Q: One phenylalanine, in a loop of the DUF2795 domain-containing protein from Actinoplanes, has three framework side chains of a designed nanobody gathered around it.

The target sequence is: MNFGDMSFHGGIQNFGGQNTNTQNNYAAPGDQVRGLLTAIRDEHPDPSYADREIAAIRGEIADGTPEARGHVQSRLRQLAASAGSTRTVVEAAAAIGAIVAGHWPL

The starting nanobody is: EVQLVESGGGLVQPGGSLRLSCVGSGRSFRLYEMGWYRQAPGQEPEFLARISLGGSTNYADSVKGRFTISRDLAKSTVYLQMDYLKPEDTAVYYCNAKSPARGREAWGQGTQVTVSS

Predicted complex (target, then binder):
């Protein structure tokens, strides 16, 4: 079966405008943050510390004020700084930071 | 960077079933939203199913009730179970991974599914 001229270089090219599927495929920012916090909880080298910080982050998210946003960013930096060599935690914290920077309140 | 490899395609009779697998290589697989798309000859690519970082699923109306997306994080694998297959399901099936924070995408090379007598 052939695609005619639709050559793929490791995947789909010319996908009906790249923006079309971006909107249809993204989960809501809150759902994304929830999954990222779960990844931090599961992989942080200090589980008790991570649980406390994540609970605090969830409370700040519920608060939703500009001050609470800053507290979330600060706690994410602390989680990342205490992650040792655990890249998943560092990457998840950075991703949450970017999401809350662009979508606040959640 | 994540790299994706699909498998499980093939020839199947109408009414049959197939299960596609998409194995992700690389670190942080769980940080990606995973999805399935297909493209038939001469047609635009079609979204089929998505599983979010939190595990929520979403399906195109054309496949609701027949296709099921799932994942196994320990194996870095996402699946598409396809039941009650019809000739119009004939296409190349692609898996996709999206990074929520960066808007980056990765695509597999595709696996052919042919539904024919």
């Amino acid at each position: 079966m052939n695609f005619g001229d639709m050559s793929f270089h490791g995947g789909i090219q010319n996908f009906g405008g790249q923006n079309t599927n971006t909107q249809n495929n993204y989960a809501a920012p809150g759902d994304q943050v929830r999954g990222l916090l779960t990844a931090i909880r599961d992989e942080h080298p200090d589980p008790s510390y991570a649980d406390r910080e994540i609970a605090a982050i969830r409370g700040e998210i519920a608060d939703g004020t500009p001050e609470a946003r800053g507290h979330v960013q600060s706690r994410l930096r602390q989680l990342a700084a205490s992650a040792g060599s655990t890249r998943t935690v560092v990457e998840a914290a950075a991703a949450i930071g970017a999401i809350v920077a662009g979508h606040w309140p959640l | 960077e994540v790299q994706l490899v699909e498998s499980g395609g093939g020839l199947v009779q109408p009414g049959g079933s197939l299960r596609l697998s998409c194995v992700g290589s690389g670190r942080s697989f769980r940080l990606y939203e995973m999805g399935w798309y297909r493209q038939a000859p001469g047609q635009e690519p079609e979204f089929l199913a998505r599983i979010s970082l939190g595990g929520s699923t979403n399906y195109a109306d054309s496949v609701k009730g027949r296709f099921t997306i799932s994942r196994d994080l320990a194996k870095s694998t996402v699946y598409l179970q396809m039941d009650y297959l019809k000739p119009e399901d004939t296409a190349v099936y692609y898996c996709n991974a999206k990074s929520p924070a960066r808007g980056r995408e990765a695509w597999g090379q595709g696996t052919q599914v042919t539904v024919s007598s």

How do the two fit together?

A: Every structure and outcome here is a computational estimate, with no measurement behind it. That phenylalanine is target F15, met by binder Y37, P45 and W107, numbering sequentially along each chain rather than by an antibody scheme. The binder's CDR loops lie mostly against target helices. Each mutant is compared with the reference, meaning the best design so far.

Q: After E33I in CDR1, does the binder attach better than before?

A: No, it is predicted to attach less well. Binder E33 hydrogen-bonds to the backbone of target A27, which an isoleucine side chain cannot do. In this setting nothing may make up for that bond, though the mutant has no reliable placement to inspect. The starting design remains the reference.

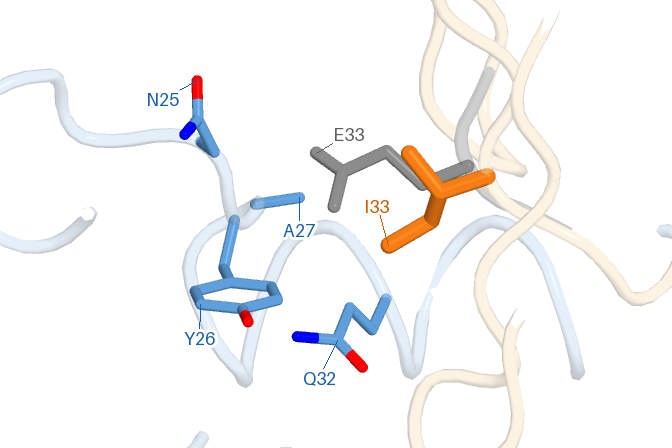
E33I near target N25, Y26, A27 and Q32, with the old side chain gray, the new one orange and target residues blue. Only one of the repeated predictions is pictured each time, with dashes for its possible hydrogen bonds; the text goes by what most predictions agree on, which may be fewer bonds.

Q: True or false: R27E, also in CDR1, changes binding very little.

A: True, by prediction. Binder R27 sits close to target R87, another positive charge. Glutamate removes that pairing but finds no lasting contact, while the binder shifts and its Q39 leaves target F3. Any relief from repulsion may be small or offset, and R27 stays.

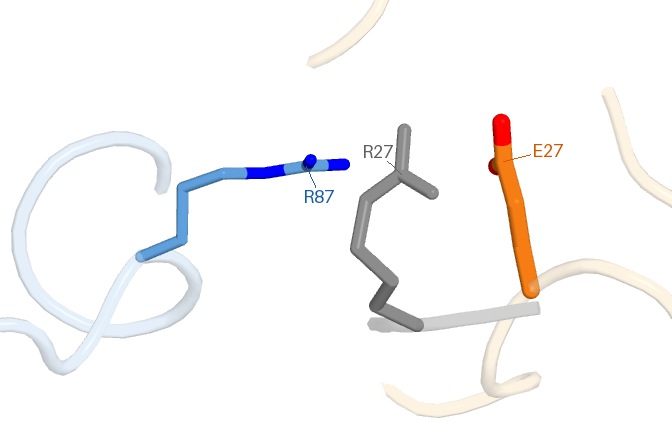
R27E beside target R87.

Q: Does E33F make the binder bind better?

A: No, it is modelled to bind worse, and cannot be placed with confidence. Phenylalanine gives up the hydrogen bond to target A27, and its rigid ring may be too bulky for the space by that backbone. The reference is unchanged.

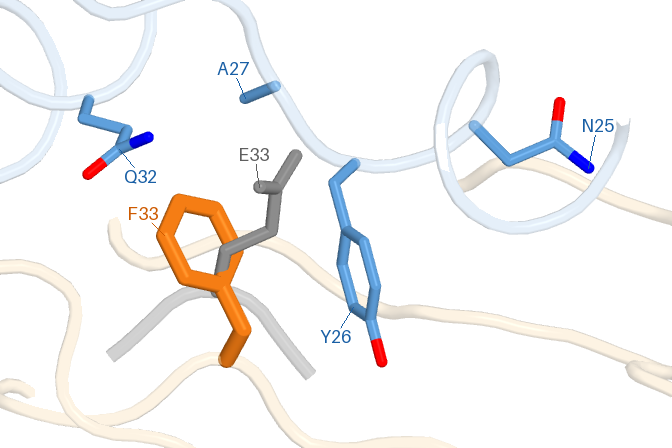
E33F among target N25, Y26, A27 and Q32.

Q: Is L31Y in CDR1, together with L53Y in CDR2, deleterious to binding?

A: Yes, the pair is predicted to be deleterious. Binder L31 rests against target T88, E91 and A92, and binder L53 against target Q32 and L36. Larger tyrosines could crowd these helical surfaces, but the mutant's position is uncertain and neither substitution can be blamed alone. Both are dropped.

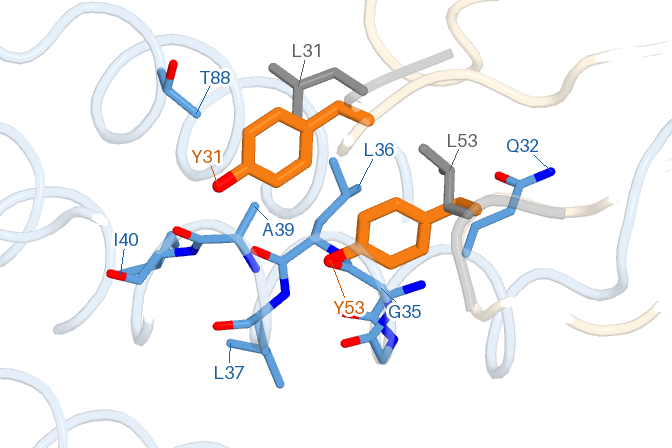
L31Y and L53Y laid onto the reference pose, near target Q32, L36, A39 and T88.

Q: Is binding preserved, improved or reduced following G54S and N58G in CDR2?

A: Improved, in the prediction. Binder G54 only grazes target D31 and G35, whereas serine hydrogen-bonds to D31. Binder N58 brushes target N24, and glycine holds no contact there. Binder P100 also loses its packing on target Q32, and binder A101 on target A95. A small hydroxyl donating to a carboxylate is a plausible source of the gain, though the two substitutions are not separated. Both enter the reference.

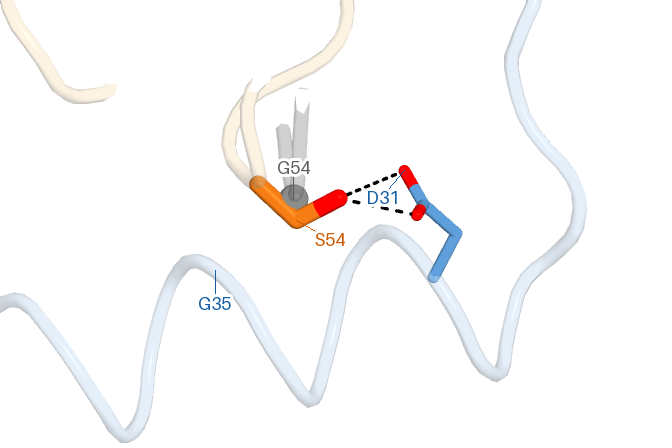
G54S beside target D31 and G35.

Q: What would you expect from R30K in CDR1?

A: Expect weaker binding, likely. Binder R30 lies against target A39 and D42 and forms salt bridges with D42 and E43. Lysine keeps the charge, yet no dependable arrangement emerges. Arginine's broad guanidinium group probably spans the two neighbouring acids better than a single amine can, and R30 stays.

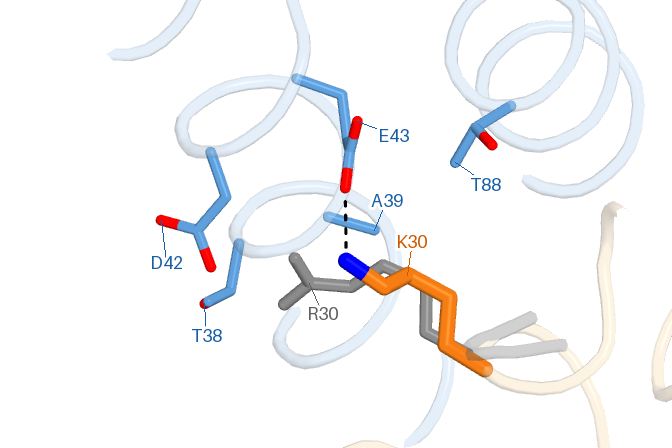
R30K near target A39, D42, E43 and T88.

Q: With E33Y and S54G together, does the binder attach better?

A: No, it is predicted to attach far less well, with no clear placement. Binder E33 now packs against target Y26 and A27 besides bonding to the A27 backbone, and binder S54 bonds to target D31. Replacing both bonding side chains while adding a bulky ring could explain the drop, but each substitution's share is unknown. Neither is kept.

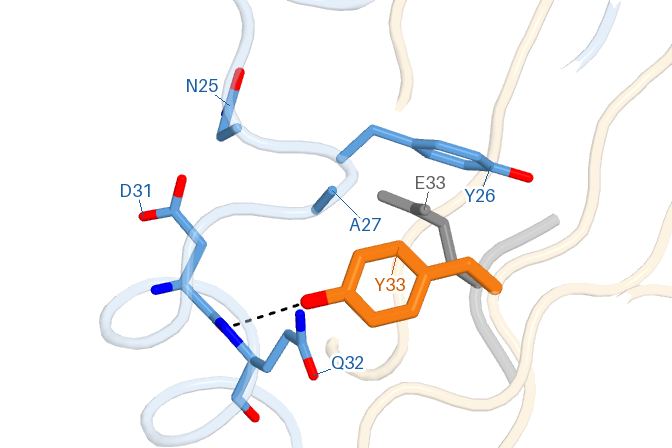
E33Y near target Y26, A27, D31 and Q32.

Q: True or false: P100R in CDR3 changes binding very little.

A: False; computed binding deteriorates sharply. In the reference, binder P100 leans on target L36, a compact nonpolar contact. A long, charged arginine probably fits poorly there, although the mutant cannot be positioned well enough to tell. The reference stands.

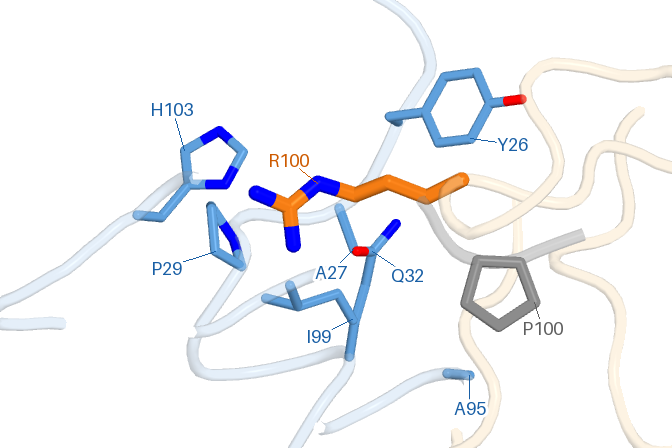
P100R laid onto the reference pose, near target Y26, Q32, A95 and I99.

Q: Does R30D make the binder bind better?

A: No, it is predicted to bind far worse, and its location is unresolved. Aspartate puts a short, negative side chain where arginine pairs with target D42 and E43, probably turning attraction into repulsion. Taken with the smaller setback for lysine, this suggests that both charge and shape matter. R30 is retained.

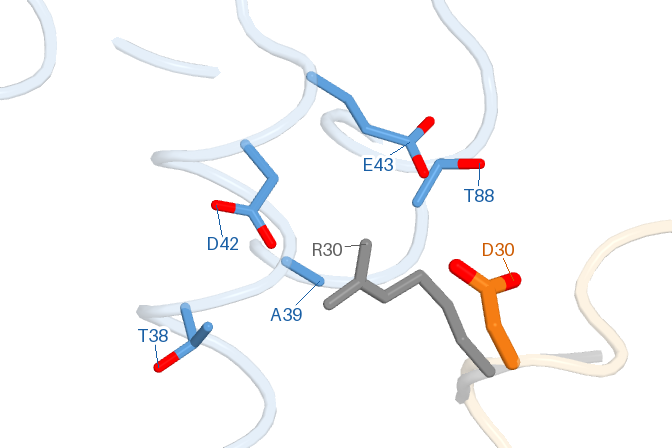
R30D laid onto the reference pose, near target A39, D42 and E43.

Q: Is P100G deleterious to binding?

A: Yes, strongly so in the model, which finds no convincing fit. Glycine removes the ring that touches target L36 and makes the CDR3 backbone more flexible. Since arginine also fares badly, the position may need moderate nonpolar bulk. The substitution is set aside.

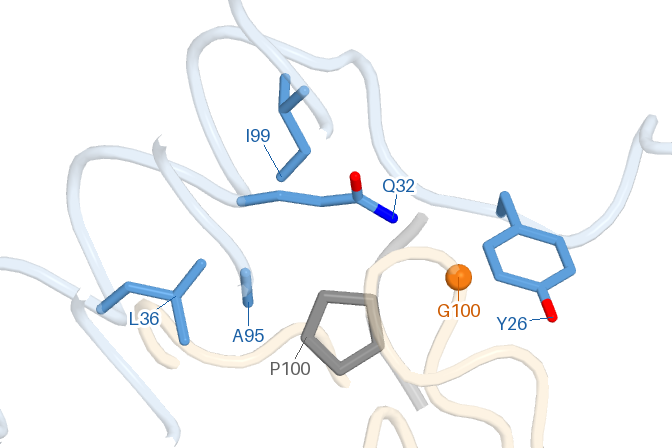
P100G laid onto the reference pose, near target Y26, Q32, L36 and I99.

Q: Is binding preserved, improved or reduced following L53Q and P100V?

A: Predicted binding is improved. Binder Q53 keeps leucine's contacts with target G35 and L36 and adds Q32, while binder V100 lies against target Y26 and Q32 instead of L36. Glutamine may suit this partly polar helix face, and valine remains compact and nonpolar.

The whole binder shifts too. Its R27 trades packing on target R87 for a salt bridge with E91, its S28 moves a hydrogen bond from target E91 to T88, its L31 reaches target L36, and its R50 stops packing on target N25. Neither substitution can take sole credit, and both join the reference.

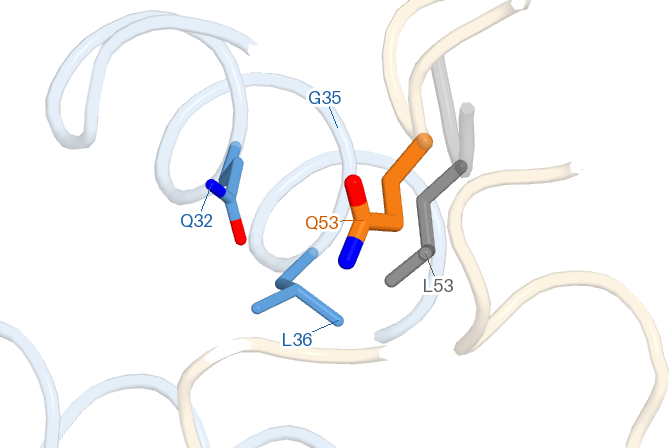
L53Q beside target Q32, G35 and L36.

Q: What would you expect from S54I?

A: Expect much weaker binding. Isoleucine has no hydroxyl to replace serine's hydrogen bond with target D31, and would set a branched hydrocarbon beside a carboxylate that prefers water or polar partners. That is a likely explanation, though no trustworthy complex confirms it. S54 stays.

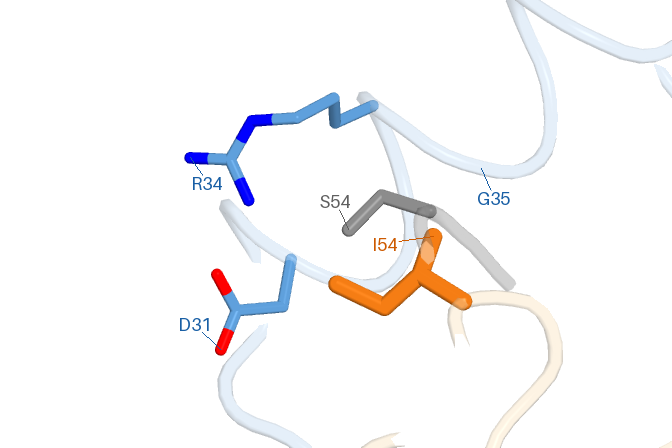
S54I near target D31, R34 and G35.

Q: After S56H in CDR2, does the binder attach better?

A: No, it is computed to attach far less well. Binder S56 also hydrogen-bonds to target D31 in the reference. Histidine can donate such a bond, but its ring may not fit the geometry that a short serine reaches. The mutant has no settled position and is dropped.

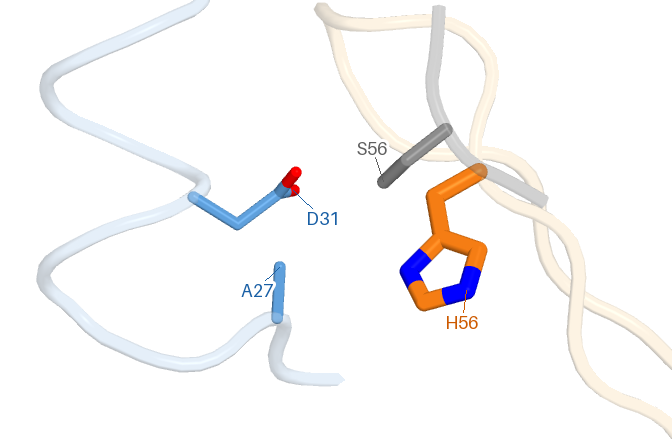
S56H beside target A27 and D31.

Q: True or false: R50K in CDR2 changes binding very little.

A: False; predicted binding deteriorates. Binder R50 hydrogen-bonds to the backbone of target N25 and lies against Y26 and A27. Lysine keeps the bond but packs only on N25. The binder also moves, and its R102 loses a salt bridge with target E91. Arginine's flat end may cover this stretch better, and R50 remains.

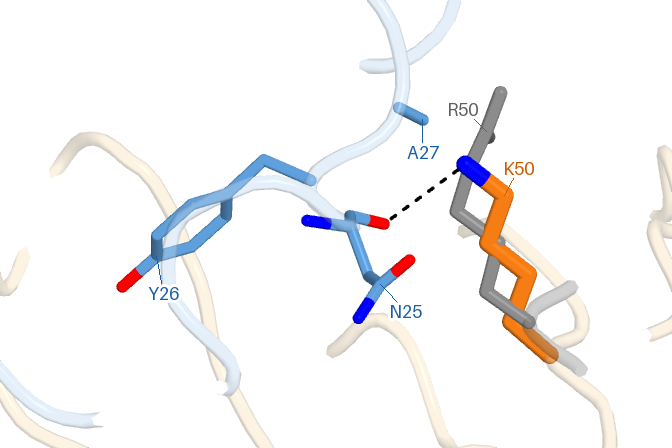
R50K alongside target N25, Y26 and A27.

Q: Does E33I, made in the current reference, make the binder bind better?

A: Yes, modelled binding goes up. Isoleucine exchanges glutamate's contacts with target Y26 and A27, including the backbone bond, for packing on Q32. As the binder shifts, its F47 meets target N24, and its R50 packs on target N25 instead of bonding to that backbone. Binder R30 leaves target T88, and binder Y37 leaves target T22.

The same substitution is unfavorable in the starting design, so the intervening changes probably allow an arrangement in which nonpolar packing repays the lost bond. I33 enters the reference.

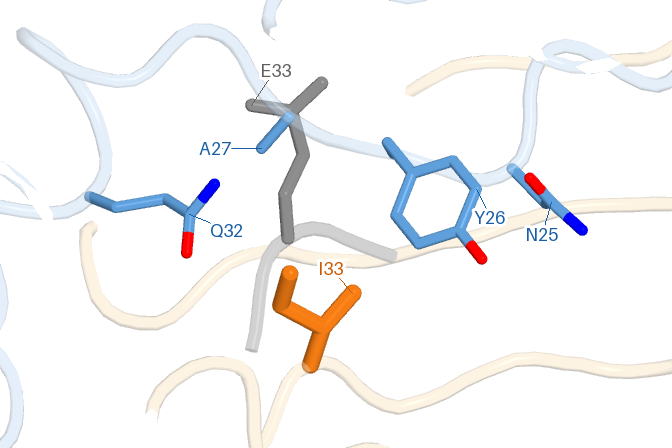
E33I among target N25, Y26, A27 and Q32.

Q: Is A101L in CDR3 deleterious to binding?

A: No, it is predicted to be advantageous. Alanine touches only target A95, whereas leucine covers E91, A94 and A95. The small target alanines probably leave room for a larger nonpolar side chain along the helix. The binder shifts again, its W107 gains contact with target F8, and L101 is kept.

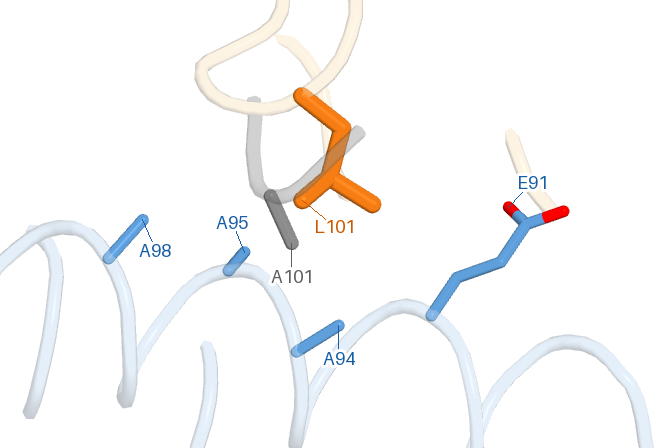
A101L near target E91, A94, A95 and A98.

Q: Which design is best overall?

A: The one carrying E33I, L53Q, G54S, N58G, P100V and A101L. It is predicted to bind far better than the start, and its interface is modelled with confidence.

Its sequence is: EVQLVESGGGLVQPGGSLRLSCVGSGRSFRLYIMGWYRQAPGQEPEFLARISQSGSTGYADSVKGRFTISRDLAKSTVYLQMDYLKPEDTAVYYCNAKSVLRGREAWGQGTQVTVSS

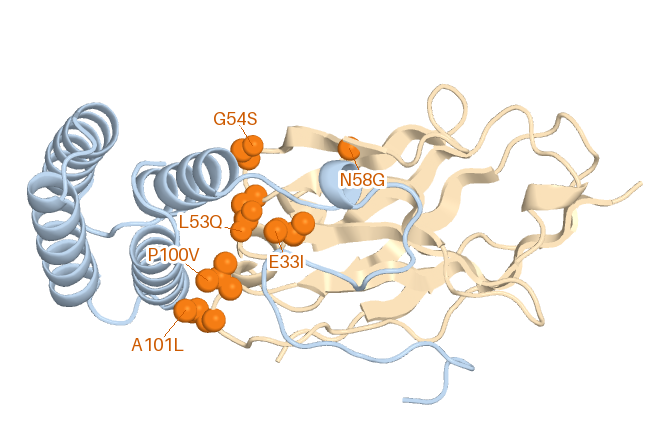
The final complex, with the target pale blue, the binder pale orange and side chains that differ from the start as orange spheres.

Q: What does this target want from a binder?

A: The predictions favor well-matched partners for its acids: arginine at binder position 30 for target D42 and E43, and small hydroxyls at binder 52 and 54 for target D31, with serine also preferred to histidine at binder 56. Binder R50 covers target N25 to A27, and binder Q53 hydrogen-bonds to target Q32.

Around these, they favor aliphatic packing: binder L31 on target L36, T88, E91 and A92; binder V100 on target A95 and I99; and binder L101 on target E91, A94 and A95. Binder I33, against target A27 and Q32, helps only in the later setting. The binder's framework Y37, P45, Y94 and W107 meet target F3, M6, F8 and F15, though no mutant varies them.

In the binder, the predictions argue against aromatic rings at 33, paired tyrosines at 31 and 53, lysine at 30 or 50, an acid at 30, arginine or glycine at 100, and bulky side chains facing target D31.